Nanobody design against a DUF4919 domain-containing protein from Algoriphagus

Target sequence: MKLKNLLFLLWFISIGLSSPLLAQNFSYEQEFEEYLSRSEDPQSEFFYENLLLRFNQGDTTLNSRDILHLLIGFTQKEEFKPYEYFRKERDIYSLVEDNQYEKALNAADSLLAKVPVSQQTILSKAAALYYLEMKDESGLEIWKFNKIMEAMAWSGDGTSPETAFFALGPADGQNFIQLFLGQSIGTMGSGSDKYGNFVDILEMVFIDETGQQKAAPVYFQIEHASKTLEEMLKGIDN

Starting nanobody, numbered sequentially along the chain: QVQLQESGGGLVQAGGSLRLSCAASGSSISNDLVGWYRQAPGKQREFVAISLPGFMLYAGSVKGRFTISRDNAKNTVYLQMNSLEPEDTAVYYCNVDIDRKDYWGQGTQVTVSA

This is the structural model for those sequences.
Amino acid sequence: MKLKNLLFLLWFISIGLSSPLLAQNFSYEQEFEEYLSRSEDPQSEFFYENLLLRFNQGDTTLNSRDILHLLIGFTQKEEFKPYEYFRKERDIYSLVEDNQYEKALNAADSLLAKVPVSQQTILSKAAALYYLEMKDESGLEIWKFNKIMEAMAWSGDGTSPETAFFALGPADGQNFIQLFLGQSIGTMGSGSDKYGNFVDILEMVFIDETGQQKAAPVYFQIEHASKTLEEMLKGIDN
Amino acid sequence: QVQLQESGGGLVQAGGSLRLSCAASGSSISNDLVGWYRQAPGKQREFVAISLPGFMLYAGSVKGRFTISRDNAKNTVYLQMNSLEPEDTAVYYCNVDIDRKDYWGQGTQVTVSA
């Protein structure tokens, strides 16, 4: 719902006041493995391949819990390498900026075959499709981007390490602030929740109701991504 | 029900500037495909500029002269048109794609005199 984006901005702007504890929709420590298990079970309603098919088809009955299962299921695919796609994603973005829309579309389709939930690649594809006058197909890609953003927003409140938003990798948390919330990022850091899970800490910079520039930390859960970084670095050392 | 209201058209001499506005009601447009199109008499409606997350695209004929922008707090999209030419004369339409459904404004006339 588009009103949700405005409500999220108003909520973040008011972070300086204490809020009552909110019931979590998703707890990473308690539920990540359960979500993953369901996504790998062919008899589950959350089986990864079925969710992916419905996602690619624009099935409007998918909700944030379904999309979060899709995202978590992807973390166990061989193609989940959030520190390795970065250059390809940037190359595709640059093709769009250079008005090479057919090349951008072809490259985006190739990458999305392996990384179907790449946020930047989805958006680059949407831009290329729109310019090529394929507006319905472009609209589907924007719908996919928004569903991923809504699932991230559903997964937590982002105000503490323990209630961090789920993110596939560091770039996805940055996209959430910049592209979904429409705000700037100040400093970037990292930390851990009380269970030792790795979290990104991004300073969101915004204008408050009095017109003053403020900043607040936003927390993103990326433990699953941090584990892949060690594997990438081992490959370099070999 | 989503409604779009364009404003800011009018008559201007070549080389001048205009700023078009598109105010949306009935839904937030902050993360949707939003664009400007134009249609000159006897011609097909053509793409002018579009805004989507992470990208702003322009037709080749307006690149460098026109700028699309958003004010999400006002639920409004703008088109700043500089260095206007007689060939820019058209009815300008705002378009928003929300959940894969197109919405259009009524259009605003821009006339550029030599």

All structures and effects on binding here are computed estimates, and none was measured.

The first mutant, F55W in CDR2, was predicted to strengthen binding greatly. Phe55 had rested on the target's Tyr93, Val96, Leu123, Ser124 and Ala127. With tryptophan the pose shifted, and the larger ring lay across Leu123, Ala126, Ala127 and Ile142, where the two small alanines plausibly left room for it. The nanobody's Leu33 lost touch with Tyr130, but Leu52 reached Phe145, Pro53 moved onto Phe180, and Gly54 formed a backbone hydrogen bond with Leu179. This mutant became the current lead.

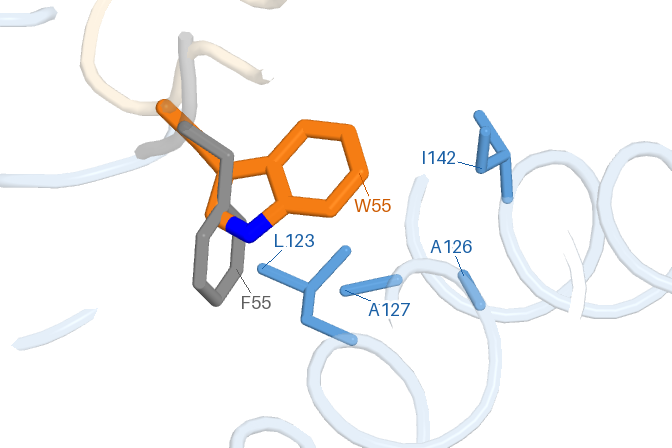
F55W beside target Leu123, Ala126, Ala127 and Ile142, with the old binder laid onto the new pose and, as in all close-ups, the old side chain gray, the new one orange and target residues blue. Only one of the repeated predictions is pictured each time, with dashes for its possible hydrogen bonds; the text follows the consensus of the predictions, so the two can differ.

Pairing I50P in CDR2 with R100Y in CDR3 came out far behind in the prediction. Ile50 had packed against target Tyr130, while Arg100 had lain on Trp143 and hydrogen-bonded to the Gly58 backbone. The mutant could not be placed reliably on the target. Proline may have distorted the strand leading into CDR2, but either replacement could have been responsible.

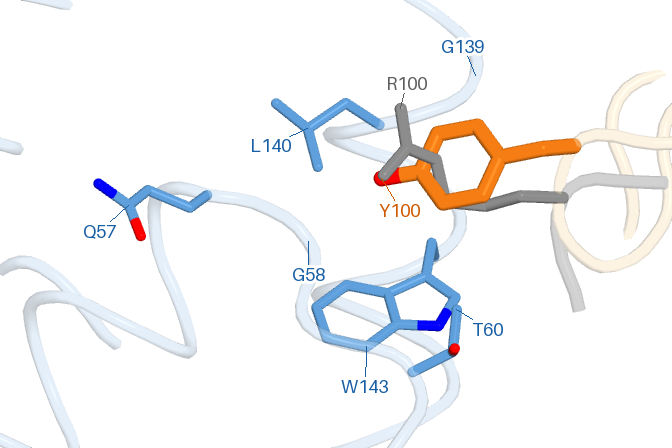
R100Y near target Gly58, Leu140 and Trp143.

G54N with L57A, both in CDR2, was predicted to destabilize the complex severely. Gly54 had supplied the backbone bond to target Leu179, and Leu57 had covered Ala127, Tyr130 and Tyr131. No dependable pose emerged. Alanine would leave much of that hydrophobic patch bare, and asparagine might crowd the close backbone approach.

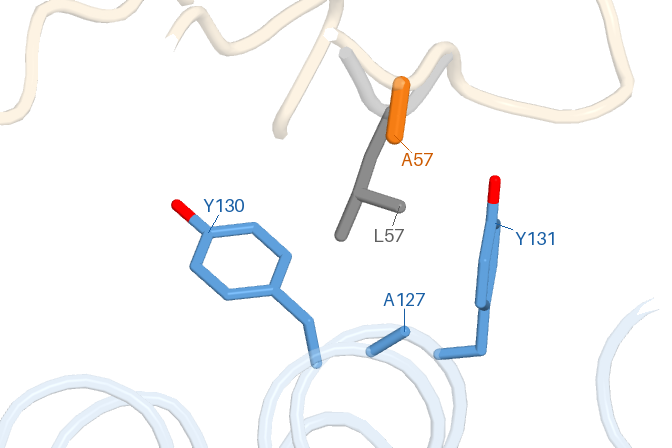
L57A laid onto the earlier pose, with target Ala127, Tyr130 and Tyr131.

The mutant carrying P53Q and R100Q was predicted to impair binding sharply. The current lead had Pro53 against target Phe180 and Arg100 against Trp143 and Gly58, whereas the mutant's docking was uncertain. Glutamine offers neither proline's rigid nonpolar ring nor arginine's reach, and either loss could have mattered.

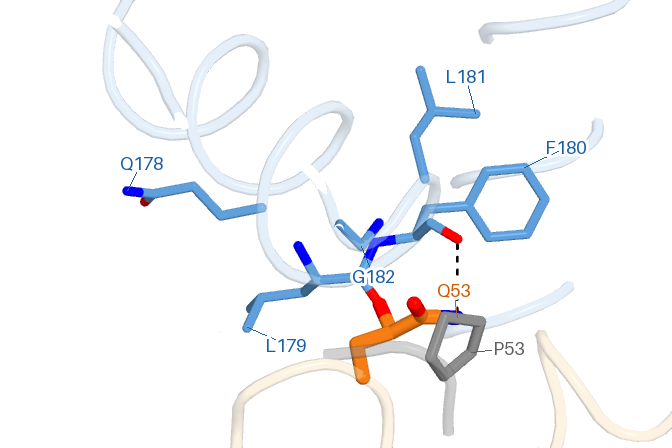
P53Q beside target Leu179, Phe180 and Leu181.

L57I and Y58L together weakened predicted binding by a wide margin. Leu57 had sat against the target's two tyrosines, and the backbone of the nanobody's Tyr58 had bonded to one of them, Tyr131. No clear binding mode remained. Isoleucine is as hydrophobic as leucine, so its earlier branching or the loss of the neighboring aromatic ring may have upset the fit.

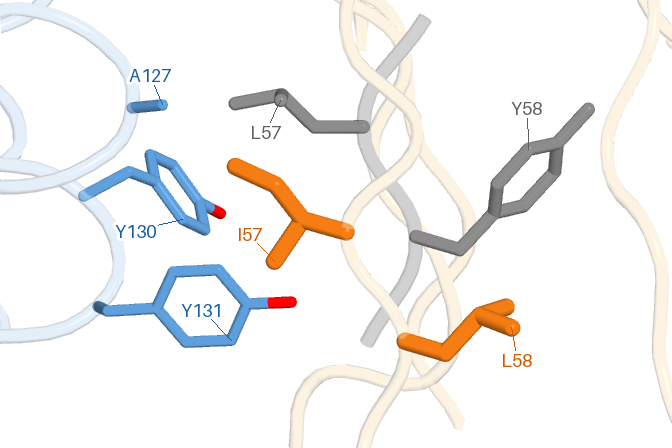
L57I and Y58L near target Ala127, Tyr130 and Tyr131.

Combining N31T in CDR1 with L57P also fell far behind in the prediction. Asn31 had leaned on target Phe180 and hydrogen-bonded to its backbone, and the mutant found no convincing position. Threonine might not reach as far, while proline at 57 would both constrain the backbone and give up leucine's packing on the tyrosines.

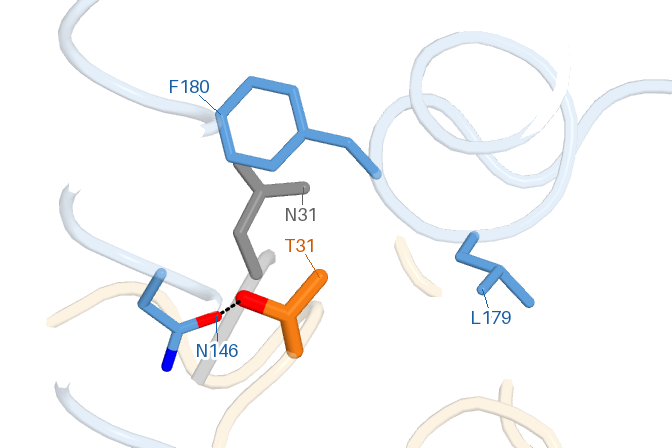
N31T near target Asn146, Leu179 and Phe180.

W55Q alone was predicted to weaken binding greatly. Where tryptophan had covered four nonpolar target residues, glutamine only grazed Tyr93, Leu123 and Ala127. The pose shifted, and although CDR2 found other contacts, it lost those with Phe145, Phe180 and Leu179. This single replacement suggested that a broad ring at 55 held the whole loop in place.

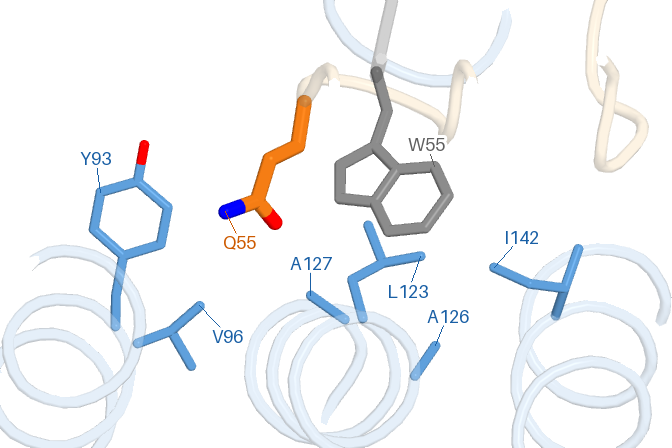
W55Q among target Tyr93, Leu123, Ala126, Ala127 and Ile142.

I50V with G54A was predicted to destabilize the complex substantially. Val50 still met target Tyr130, and the backbone of the nanobody's Asn31 gained a bond to Asn146. Ala54, however, packed against Leu179 without the backbone hydrogen bond that glycine had made. Even a methyl group may have been too much there, though the smaller valine could have contributed.

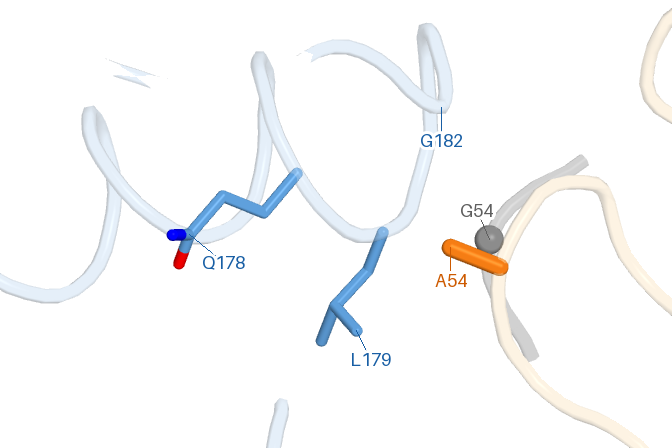
G54A beside target Gln178, Leu179 and Gly182.

The prediction put P53E with L57D far behind the current lead. Pro53 had touched target Phe180, Leu57 had touched Ala127, Tyr130 and Tyr131, and the mutant had no trustworthy pose. Burying carboxylates against such largely nonpolar surfaces would be costly, since they must shed water without gaining a countercharge.

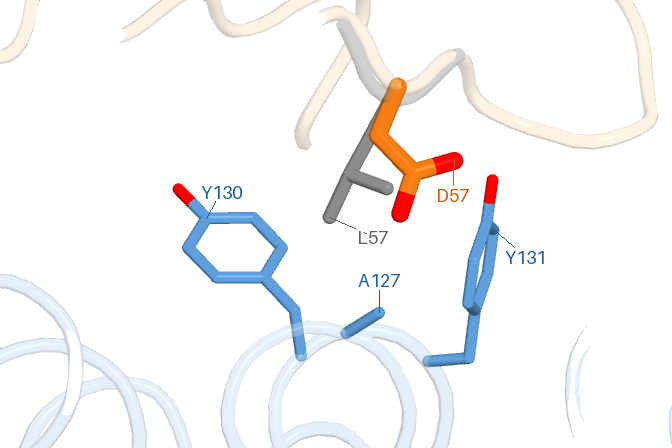
L57D laid onto the earlier pose, with target Ala127, Tyr130 and Tyr131.

D102Y, in CDR3, was predicted to impair binding severely. Asp102 had formed a salt bridge with target Lys135, and with tyrosine the complex could not be modelled with confidence. The lost charge pair was one possible cause, and a bulky ring disturbing the base of the loop was another.

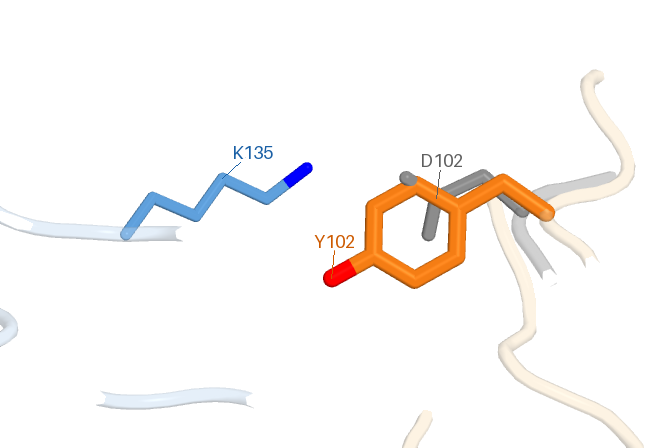
D102Y laid onto the earlier pose, with target Lys135.

D99A, in the same loop, left predicted binding about the same. Asp99 had hydrogen-bonded to target Trp143 and formed a salt bridge with Lys147, while alanine made no consistent contact. Those polar interactions apparently earned little more than the cost of taking the aspartate out of water. The current lead kept Asp99.

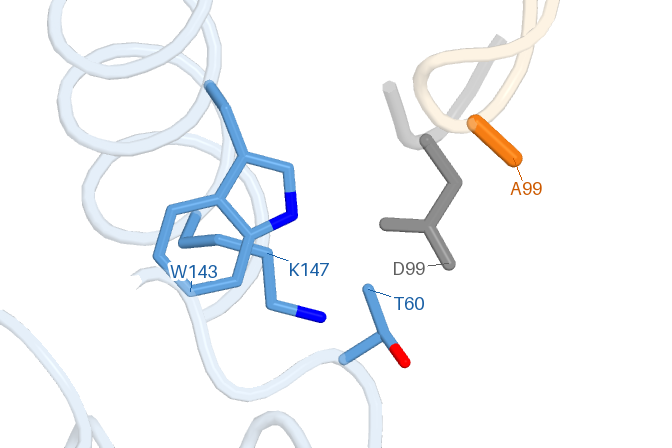
D99A near target Thr60, Trp143 and Lys147.

S28W in CDR1, together with G54S, came out far behind in the prediction. Ser28 had made no regular contact, whereas Gly54 had bonded to the backbone of target Leu179. The mutant's placement was unresolved. The result fitted a need for glycine at 54, although the added tryptophan could also have interfered.

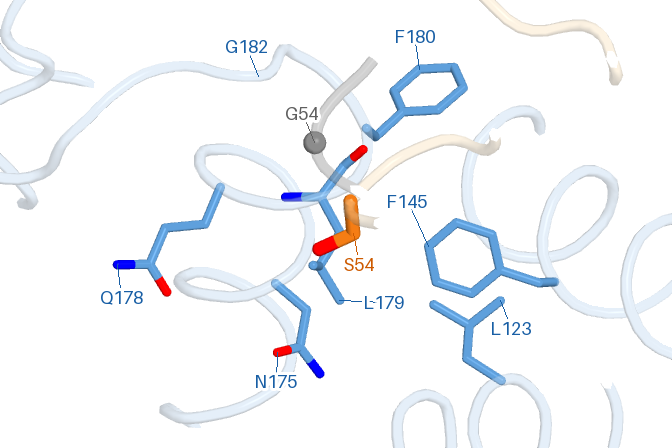
G54S laid onto the earlier pose, near target Gln178, Leu179 and Phe180.

The CDR1 pair S30M and N31K was predicted to improve binding. Ser30 had stayed clear of the target, and methionine just brushed Ile15. Lys31 gave up asparagine's hydrogen bond to Phe180 but still packed on that residue, reached Leu17 and formed a salt bridge with Glu150. Lysine's long nonpolar stem and charged tip seemed to suit this mixed surface, though its effect was not separated from methionine's. Both replacements entered the current lead.

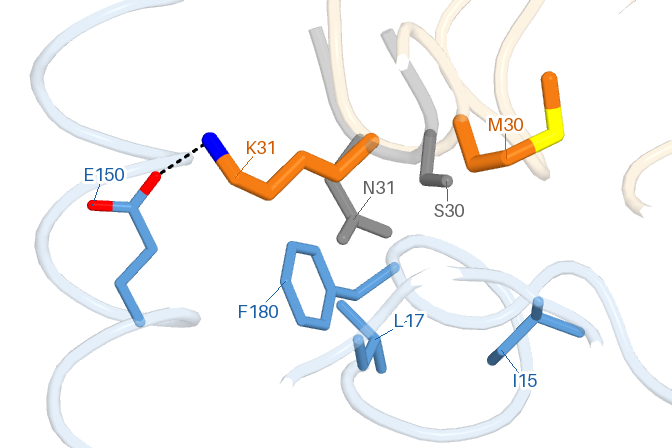
N31K and S30M with target Ile15, Leu17, Glu150 and Phe180.

Adding L52F and R100V was predicted to weaken binding drastically. Leu52 had nestled against target Ile142 and Phe145, and Arg100 had stretched over Leu140 and Trp143. The mutant did not settle into a credible pose. Phenylalanine may have overfilled its space, or valine may have been too short to stand in for arginine.

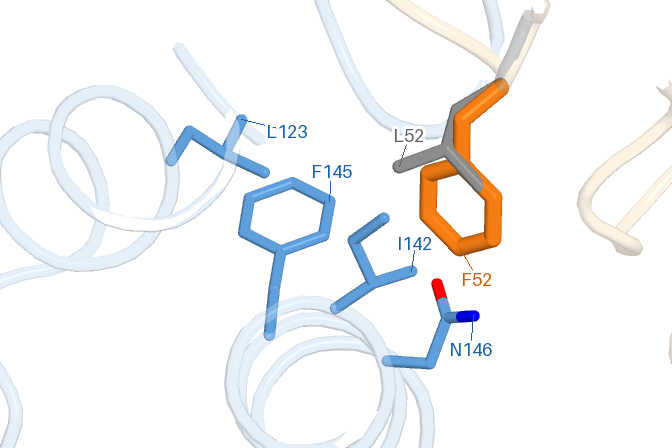
L52F laid onto the earlier pose, with target Leu123, Ile142 and Phe145.

P53E with L57F was predicted to destabilize the complex greatly. Proline's contact with target Phe180 and leucine's with Ala127, Tyr130 and Tyr131 gave way to an ill-defined arrangement. Glutamate at 53 had already appeared in a mutant that fell behind, so this one could not show whether an aromatic ring was tolerable at 57.

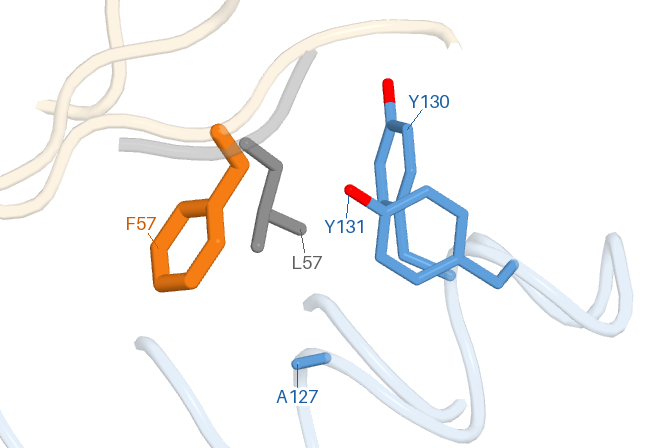
L57F laid onto the earlier pose, with target Ala127, Tyr130 and Tyr131.

K31D and Y58H together impaired predicted binding heavily. Asp31 lost lysine's packing on target Leu17 and its salt bridge to Glu150, only skimming Lys2, Asn146 and Phe180. His58 kept the backbone bond to Tyr131. Elsewhere Trp55 slipped off Ala126, and added contacts with the target's Lys135 and Gly58 did not compensate. A short acid near Glu150 was a plausible cause, though histidine could have shared the blame.

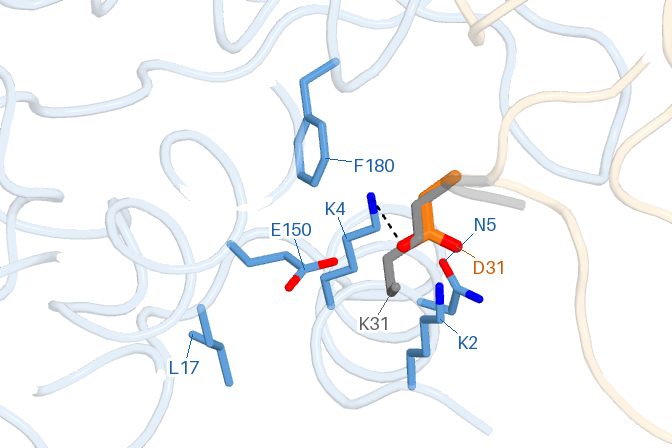
K31D near target Lys2, Leu17, Glu150 and Phe180.

D32E in CDR1 with D99F in CDR3 was predicted to strengthen binding. Neither acid at 32 engaged the target consistently. Asp99 by then only grazed Lys147, whereas Phe99 packed against Thr60, Gly139, Leu140 and Trp143, and the nanobody's Arg100 left Trp143. Since alanine at 99 had changed little, covering this patch with a ring was the likelier source of the gain, although Glu32 was never tried separately. Both replacements were kept.

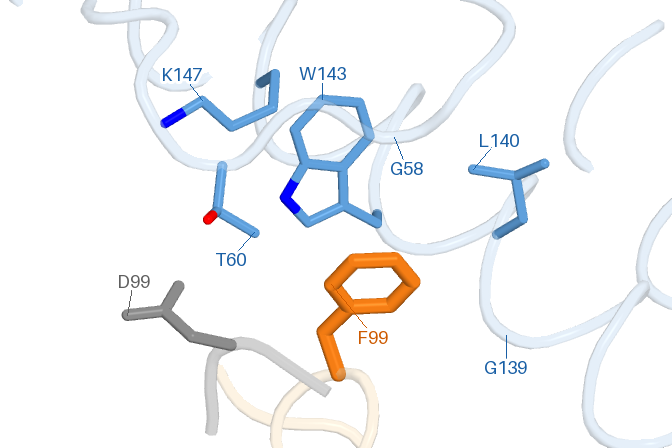
D99F with target Thr60, Gly139, Leu140 and Trp143.

That mutant was the best design overall. It carried S30M, N31K, D32E, F55W and D99F, had a confidently modelled interface, and came out far ahead of the starting nanobody in the prediction.

Final sequence: QVQLQESGGGLVQAGGSLRLSCAASGSSIMKELVGWYRQAPGKQREFVAISLPGWMLYAGSVKGRFTISRDNAKNTVYLQMNSLEPEDTAVYYCNVDIFRKDYWGQGTQVTVSA

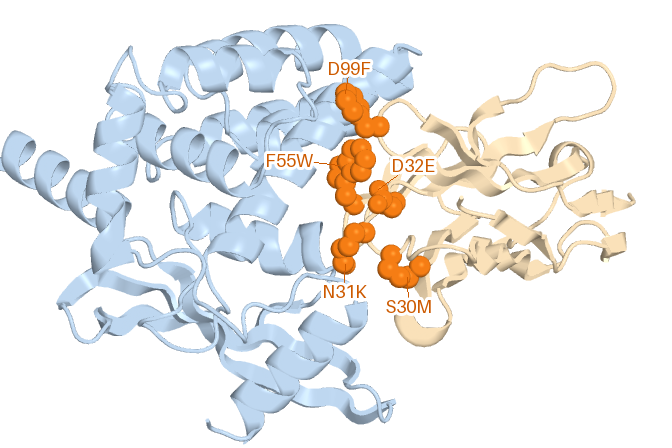
The final complex, with the target pale blue, the nanobody pale orange and the side chains that differ from the start as orange spheres.

The predictions favored an interface built around a closely fitted, hydrophobic CDR2. The clearest preference was for tryptophan at 55, over target Leu123, Ala126, Ala127 and Ile142. Around it, Leu52 met Ile142 and Phe145, Pro53 met Phe180, and Gly54 bonded to the Leu179 backbone. The nanobody's Tyr37, Phe47, Ile50, Leu57 and Tyr58 gathered around the target's Tyr130 and Tyr131. The case for keeping 50, 52, 53, 54, 57 and 58 rested on paired replacements, so their individual tolerances remained uncertain.

Outside that core, the predictions favored an aromatic ring at 99 against target Leu140 and Trp143, and a long side chain such as lysine at 31 against Leu17, each introduced alongside another replacement. Lys31's salt bridge did not persist in the final model, and neither did Asp102's, although tyrosine at 102 was strongly disfavored. The other changes to avoid, on these predictions, were polar or charged groups in the CDR2 core, any side chain at 54, new prolines at 50 or 57, and an acid at 31.